The surface this nanobody covers is a helical stretch, partly polar and partly hydrophobic, bordered by a short strand, loops and part of another helix near the C-terminus. It belongs to a type II toxin-antitoxin system HicB family antitoxin from an unclassified Quinella.

Target sequence: MKYVYPAIFRKDKEMKDTWCVEFPDVAGAATYGYSLYEALEMAEDALNGIMVMWEDFKAGKSNLPMNNRIVEPTPIEQVKAEPDEFSTSAFVTLIKADTDAYRKLYLNND

Starting nanobody: QVQLQESGGGLVQAGGSLRLSCAASGNIADLGIMGWYRQAPGKEREFVAAITPKGNTMYADSVKGRFTISRDNAKNTVYLQMNSLKPEDTAVYYCASADSGYWGQGTQVTVSS

Backbone model:
């Protein structure tokens, strides 16, 4: 399936070119990268990973309950991004996921 | 088929640490998303942590900041470092391949007050 979620990117105060990423609507999908490009790649991977696990749980393919809070995407214009204690800047962007493509790359199909 | 074997469980005092290991063997093409789950007596199995092939980690709120999941793809092994353990962390801990449905047999973790 295809998903689009807002993510907040915060630039770390101390580590060169390091960005921390969180998803307000997808609990547990936080990530980071040592460049903006890497942080974007890691954010896509994080969103794909958690949505694959959620899909498998909902479809009964996994016997494991997911205790993650995944809700409908907040409209990007309603997401507020401010630096925290550990960051110098923050912004919001959209991250897309394609779980069908992701499964083909990493999952072994029987 | 894939076989998963957990190790590293045991008895520890509150505030202590344990490191769990999960070794994967068998017909392993490429391990996808790997996870740790736990089940306390009389409760449903709950998610603890997961890790993607690229190393993205996901944590249950109850363990965030205290537990760290990692993987060594060369050894086909996933680890769970558990710090600042609490009595409510007492459970059987299971390693699982979340995308393929393979499970380990579980390892008991007991945290005394």
């Amino acid at each position: 399936m295809k998903y689009v979620y807002p993510a907040i990117f915060r630039k770390d105060k101390e580590m060169k070119d390091t960005w921390c990423v969180e998803f307000p609507d997808v609990a547990g999908a936080a990530t980071y990268g040592y460049s903006l490009y890497e942080a974007l790649e890691m954010a896509e991977d994080a969103l794909n990973g958690i949505m694959v696990m959620w899909e498998d749980f909902k479809a009964g393919k996994s016997n494991l309950p997911m205790n993650n809070r995944i809700v409908e995407p907040t409209p990007i214009e309603q997401v507020k991004a401010e630096p925290d204690e550990f960051s110098t800047s923050a912004f919001v962007t959209l991250i897309k996921a394609d779980t069908d493509a992701y499964r083909k790359l990493y999952l072994n199909n029987d | 088929q894939v076989q998963l074997q957990e190790s590293g469980g045991g008895l520890v005092q509150a505030g202590g640490s344990l490191r769990l290991s999960c070794a994967a063997s068998g017909n392993i093409a490429d391990l996808g998303i790997m996870g740790w789950y736990r089940q306390a007596p009389g409760k449903e199995r709950e998610f603890v942590a997961a890790i993607t092939p690229k190393g993205n980690t996901m944590y249950a709120d109850s363990v965030k900041g205290r537990f760290t999941i990692s993987r060594d793809n060369a050894k086909n092994t996933v680890y769970l470092q558990m710090n600042s353990l609490k009595p409510e962390d007492t459970a059987v801990y299971y390693c699982a391949s979340a995308d393929s449905g393979y499970w380990g047999q579980g390892t008991q973790v007991t945290v005394s007050s």

Every effect on binding described here comes from a computed score of a modelled structure, and neither is measured. Residues are numbered sequentially along each chain, not by an antibody scheme.

Q: The binder's Asn56, in CDR2, hydrogen-bonds to the target's Thr31, Asp45 and Met42 backbone, and rests against Ala46. What does p.Asn56Leu do?

A: It causes a large predicted loss, and the starting sequence remains the working design. The model finds no convincing placement for the binder. Leucine is close to asparagine in size, but its side chain cannot hydrogen-bond, so it probably leaves these polar target groups unsatisfied.

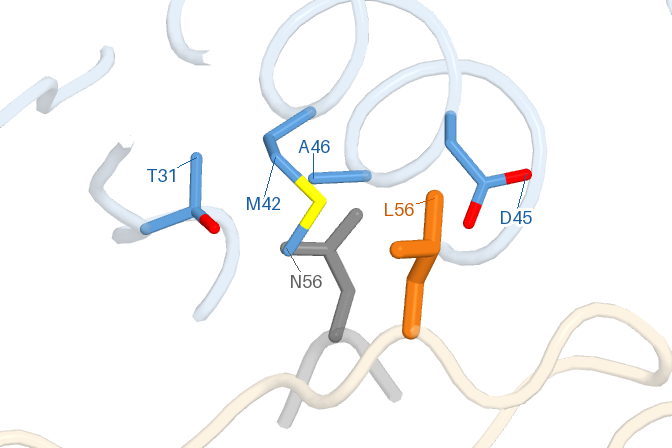
The p.Asn56Leu site, with the old side chain gray, the new one orange, and target Thr31, Met42, Asp45 and Ala46 blue. Dashes in these pictures mark polar contacts in a single prediction; the text follows the consensus of the predictions, so the two can differ.

Q: In CDR1, binder Ala29 only grazes target Asn108. How does p.Ala29Lys fare?

A: Predicted affinity hardly moves, and alanine stays. The lysine finds no lasting partner, while binder Pro53 loses contact with target Tyr106. This position seems too peripheral for a charge to matter.

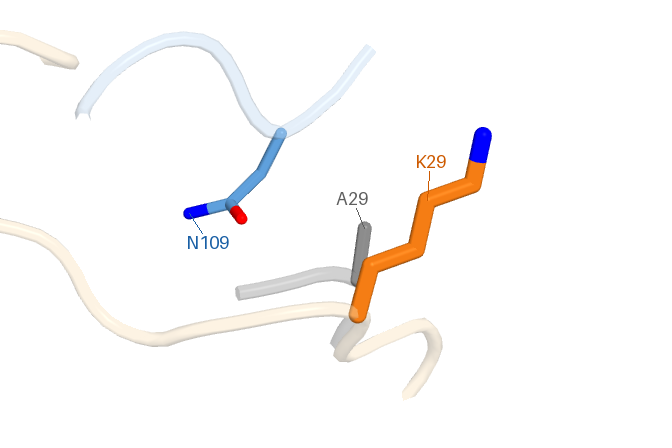
The p.Ala29Lys site beside target Asn109, with the old binder laid onto the new pose.

Q: Binder Tyr59, in CDR2, has no consistent contact with the target. What follows from p.Tyr59Phe?

A: The two designs are about equal by the score, so tyrosine is retained. Phenylalanine merely brushes target Asn68, and the missing hydroxyl apparently contributes little.

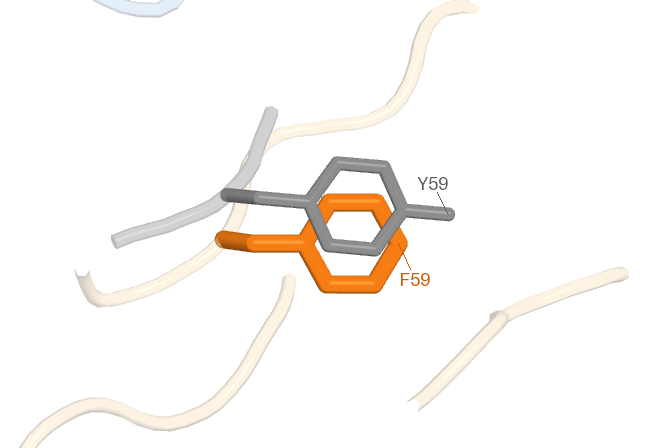
The p.Tyr59Phe site, with no target residue close enough to draw.

Q: Binder Asn56 still bonds to target Thr31, Asp45 and the Met42 backbone. What happens with p.Asn56Ser?

A: Predicted affinity increases, and Ser56 enters the working design. Serine gives up Thr31 but keeps the other bonds, adds one to the target's Ala46 backbone, and nestles against Asp45 and Ala46. Elsewhere, binder Ile33, Tyr37 and Phe47 gain contact with target Leu107, Pro65 and Asn68, respectively, while binder Pro53 leaves target Tyr106. A shorter polar side chain may let the surfaces settle closer together.

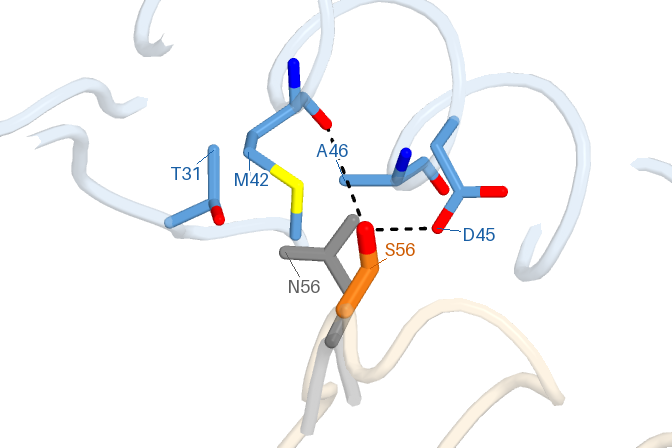
The p.Asn56Ser site among target Thr31, Met42, Asp45 and Ala46.

Q: Binder Ser56 now bonds to target Asp45 and the backbones of Met42 and Ala46. How does p.Ser56Ile compare?

A: It is far inferior by the score, and serine stays. No reliable binding arrangement emerges. Like leucine, isoleucine presumably forces hydrocarbon into a site that needs a hydrogen-bonding partner.

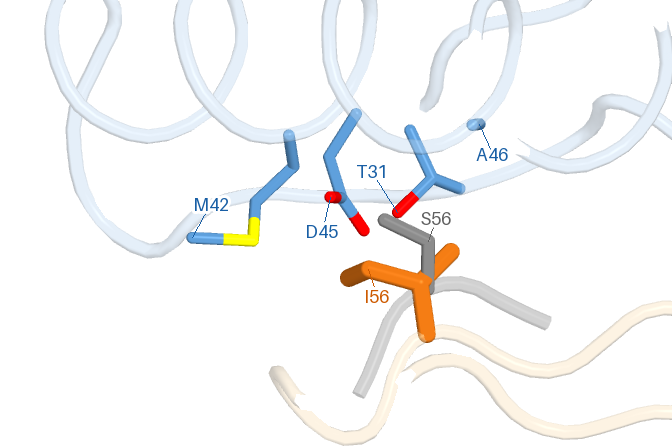
The p.Ser56Ile site with target Thr31, Met42, Asp45 and Ala46.

Q: In the working design, Met58 of CDR2 lies against target Gly49, Ile50 and Met53. What comes of p.Met58Leu?

A: Predicted binding is essentially unchanged, and methionine remains. Leucine keeps target Ile50 and exchanges Gly49 and Met53 for Ala29, plausibly an even trade of hydrophobic contact.

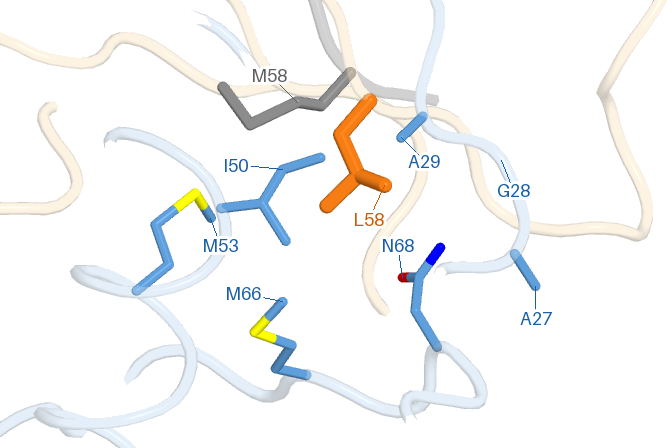
The p.Met58Leu site, with target residues including Ala29, Ile50 and Met53.

Q: Binder Asp30, in CDR1, skims target Asn108. What is the effect of removing its charge with p.Asp30Asn?

A: This round brings neither a predicted gain nor a loss, so aspartate stays. Asparagine makes the same faint contact, suggesting that the charge matters little here.

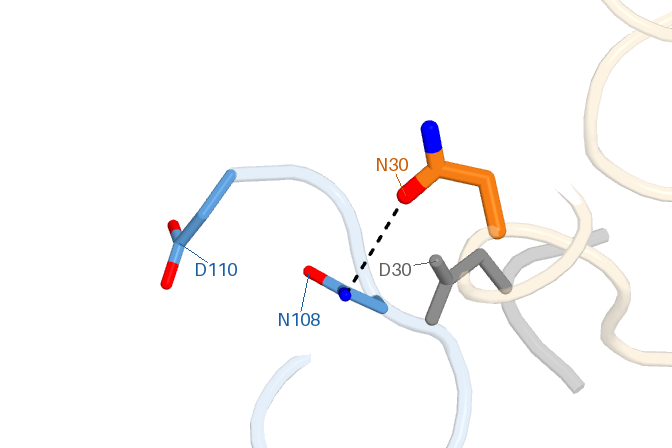
The p.Asp30Asn site near target Asn108 and Asp110.

Q: With Ser56 in place, binder Tyr59 uses its backbone to hydrogen-bond to the target's Gly28 backbone and to Asn68. What does p.Tyr59Ile change?

A: Very little by the score, and it is not carried forward. Both bonds persist, although binder Phe47 and Met58 lose contact with target Met53. Main-chain bonds need no aromatic ring, which probably explains the tolerance.

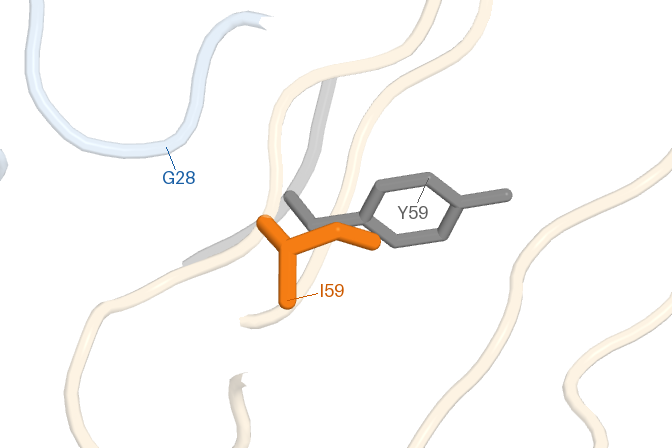
The p.Tyr59Ile site next to target Gly28.

Q: In CDR3, binder Ala98 touches target Met53. How does the design respond to p.Ala98Arg?

A: Predicted affinity stays about level, and alanine is kept. Arginine reaches target Val52 and Leu64 and forms a salt bridge with Asp56, but also approaches the target's Arg103. Binder Phe47 and Asp99 gain packing with target Met66 and Asn108, respectively, while binder Thr52 loses its packing with target Asp45. Repulsion between the arginines may offset the new attractions.

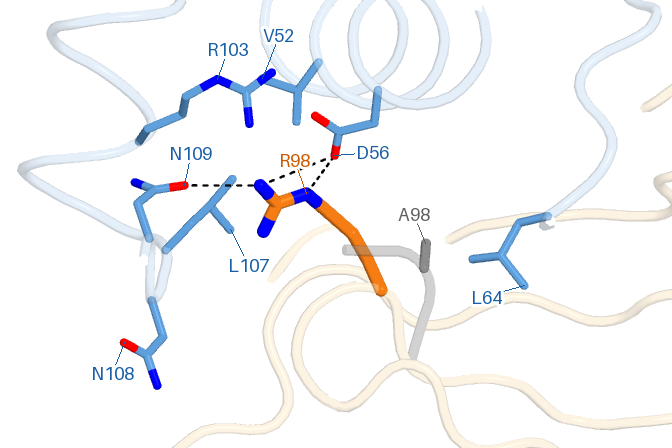
The p.Ala98Arg site, with target residues including Val52, Asp56, Leu64 and Arg103.

Q: Binder Ser56 sits against target Asp45 and Ala46, bonding to both and to the Met42 backbone. Where does p.Ser56Tyr lead?

A: To a much poorer predicted binder, which is set aside. Tyrosine lies against target Ala29, Ala46 and Ile50 without serine's hydrogen bonds, and the nanobody shifts. Among the rearrangements, binder Ile33 trades target Met53 and Leu107 for Tyr102, and binder Tyr37 leaves target Leu64. The ring is probably too large to put its hydroxyl where serine's fits.

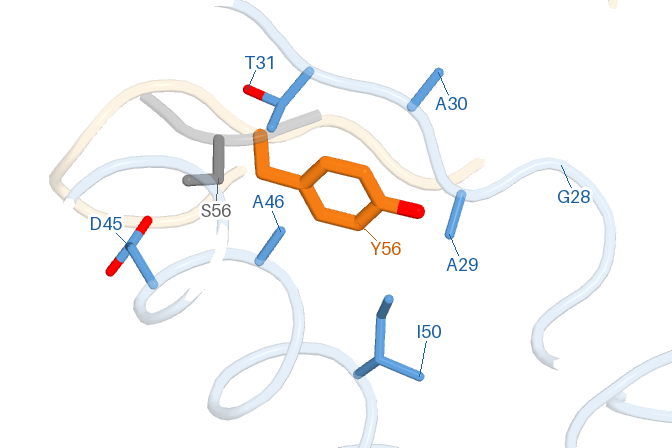
The p.Ser56Tyr site, with target residues including Ala29, Asp45, Ala46 and Ile50.

Q: Given the backbone bonds that binder Tyr59 now makes to target Gly28 and Asn68, what does p.Tyr59Phe do in this setting?

A: It again leaves predicted binding about the same, and tyrosine stays. Both bonds survive, supporting the idea that this position works through its main chain.

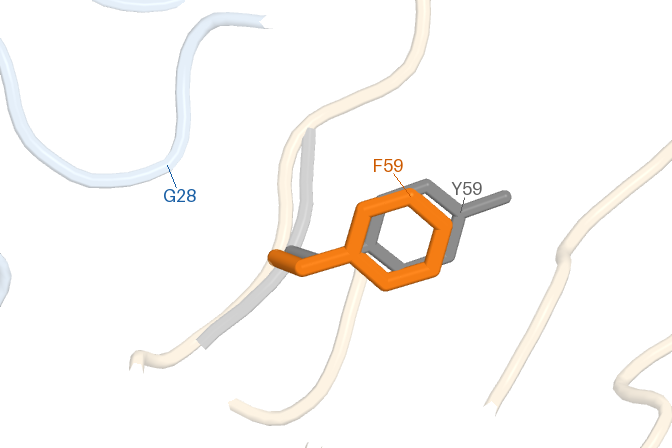
The p.Tyr59Phe site next to target Gly28.

Q: Binder Asp30 is only just in reach of target Asn108. What results from the longer side chain of p.Asp30Glu?

A: The variant is comparable by the score and is not adopted. Glutamate settles against Asn108, while binder Thr52 loses its packing with target Asp45. Closer contact at this rim seems to be worth little.

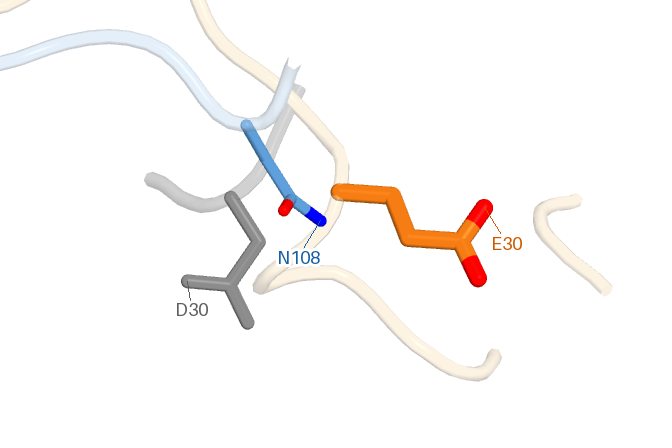
The p.Asp30Glu site beside target Asn108.

Q: Binder Asp99, in CDR3, lightly touches target Asp56, Leu107, Asn108 and Asn109. What about p.Asp99Glu?

A: Predicted affinity holds steady, and aspartate remains. Glutamate leans on target Leu107, but an extra methylene on a charged side chain probably buries too little surface to count.

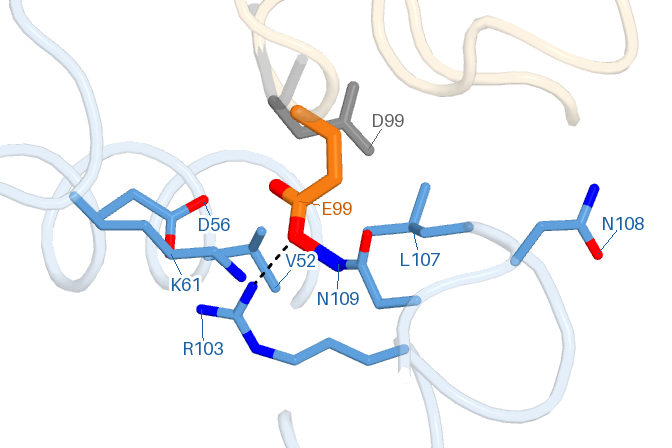
The p.Asp99Glu site, with target residues including Asp56, Leu107, Asn108 and Asn109.

Q: Binder Ile33, in CDR1, covers target Gly49, Val52, Met53 and Leu107. How does the polar substitution p.Ile33Gln turn out?

A: The round is roughly a tie by the score, and isoleucine stays. Glutamine keeps only Gly49 and Met53. Binder Lys54 meets target Met42, binder Ser56 bonds to target Thr31, and binder Thr57 pairs backbones with target Ala30. These additions may compensate for lost packing, both here and where other binder residues meet target Asp45 and Met53.

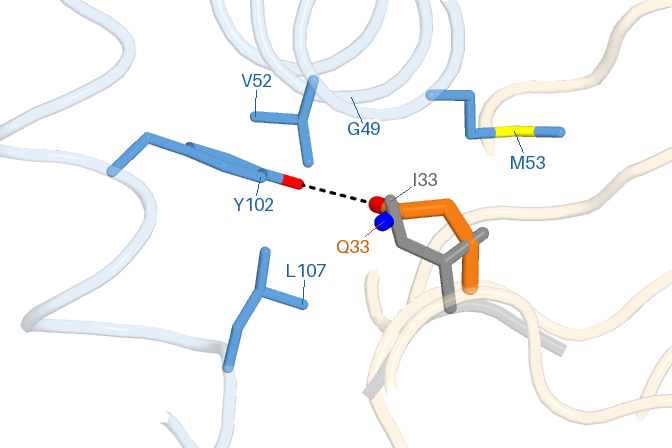
The p.Ile33Gln site with target Gly49, Val52, Met53, Tyr102 and Leu107.

Q: With binder Ile33 on that same patch, from target Gly49 across to Leu107, what does trimming it through p.Ile33Val do?

A: It is predicted to diminish binding and is dropped. Valine loses target Val52 and Leu107, as glutamine does, and the same CDR2 contacts appear, so those changes alone cannot explain the difference. Valine's shorter reach may matter, as may the accompanying loss of binder Ser56's bond to the target's Ala46 backbone.

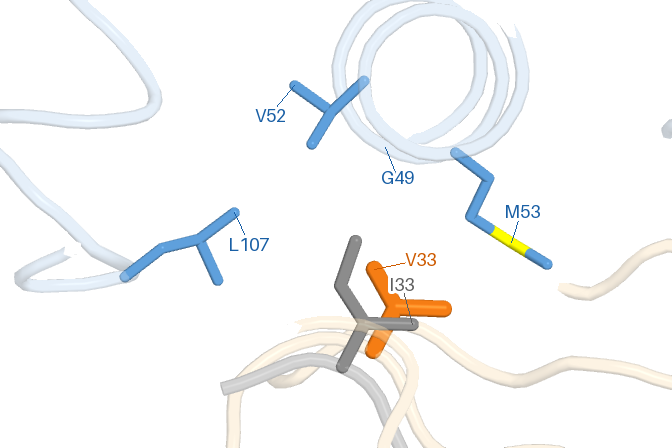
The p.Ile33Val site with target Gly49, Val52, Met53 and Leu107.

Q: And if binder Ile33, against target Gly49, Val52, Met53 and Leu107, is enlarged by p.Ile33Phe?

A: Predicted affinity decreases, so isoleucine is retained. Phenylalanine keeps all those partners and adds target Tyr102, leaving the loss unexplained by contacts. Taken with valine and glutamine, it suggests that the site prefers an intermediate size.

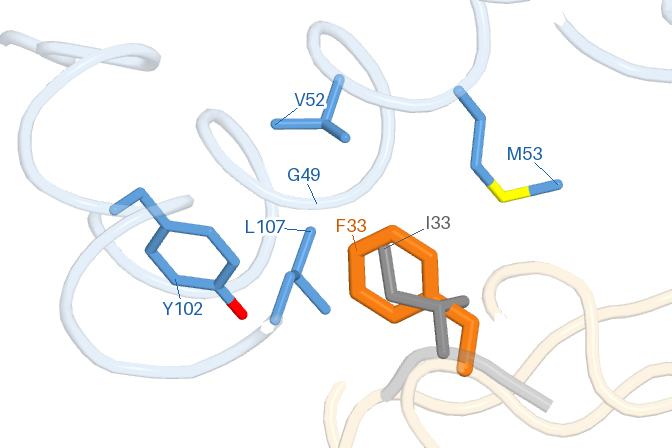
The p.Ile33Phe site with target Gly49, Val52, Met53, Tyr102 and Leu107.

Q: Binder Met58 spans target Gly49, Ile50 and Met53. What is the outcome of p.Met58Ile?

A: It gives a better predicted binder, and Ile58 joins the working design. Isoleucine holds Gly49 and Ile50 while releasing Met53. Binder Phe47 gains target Met66, and binder Thr52 loses its packing with target Asp45. The more rigid, beta-branched side chain may fit the helix more snugly than methionine while keeping the Gly49 contact that leucine gives up.

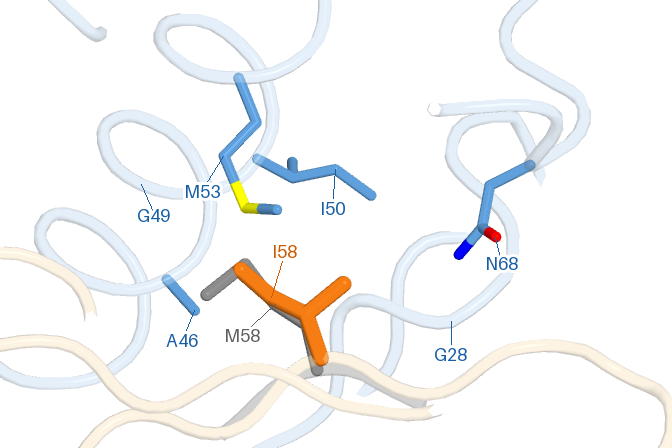
The p.Met58Ile site, with target residues including Gly49, Ile50 and Met53.

The best design overall is p.Asn56Ser/p.Met58Ile. It is far superior to the start by the score, although confidence in its predicted interface is only moderate.

Its sequence: QVQLQESGGGLVQAGGSLRLSCAASGNIADLGIMGWYRQAPGKEREFVAAITPKGSTIYADSVKGRFTISRDNAKNTVYLQMNSLKPEDTAVYYCASADSGYWGQGTQVTVSS

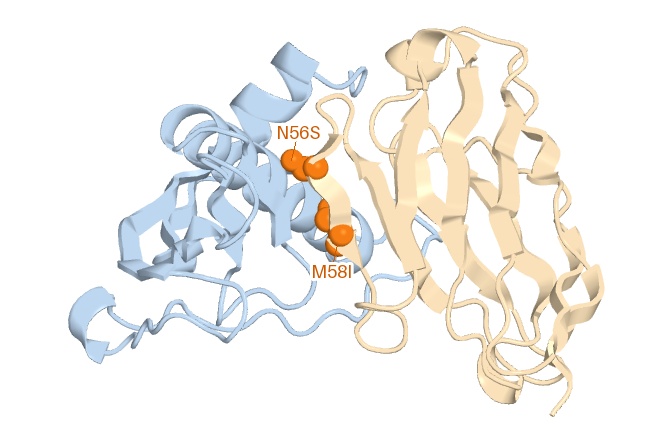
The whole final complex, with the target pale blue, the binder pale orange and the side chains of p.Asn56Ser/p.Met58Ile as orange spheres.

The predictions favor a binder that fits CDR2 closely against the target's helix. Binder position 56 calls for a small hydrogen-bonding side chain facing target Asp45 and the nearby backbone, with serine the best of those tried. Position 58 does best with isoleucine over target Gly49 and Ile50. Position 33 suits a medium-sized residue, isoleucine or glutamine, over target Gly49 and Met53.

Around this core, the binder's backbone at position 59 bonds to target Gly28 and Asn68 and tolerates different side chains. Binder Thr52 and Lys54 engage target Asp45, while framework residues Tyr37, Phe47 and Trp103 cover target Met53 and the loop around Leu64, though no round tests their importance.

The predictions argue against hydrophobic or bulky residues at binder position 56, and against shrinking position 33 to valine or enlarging it to phenylalanine. The changes of charge or length at positions 29, 30, 98 and 99 bring no clear predicted gain, even with a new salt bridge. In these models, the target rewards a close fit at the center more than extra contacts at the edge.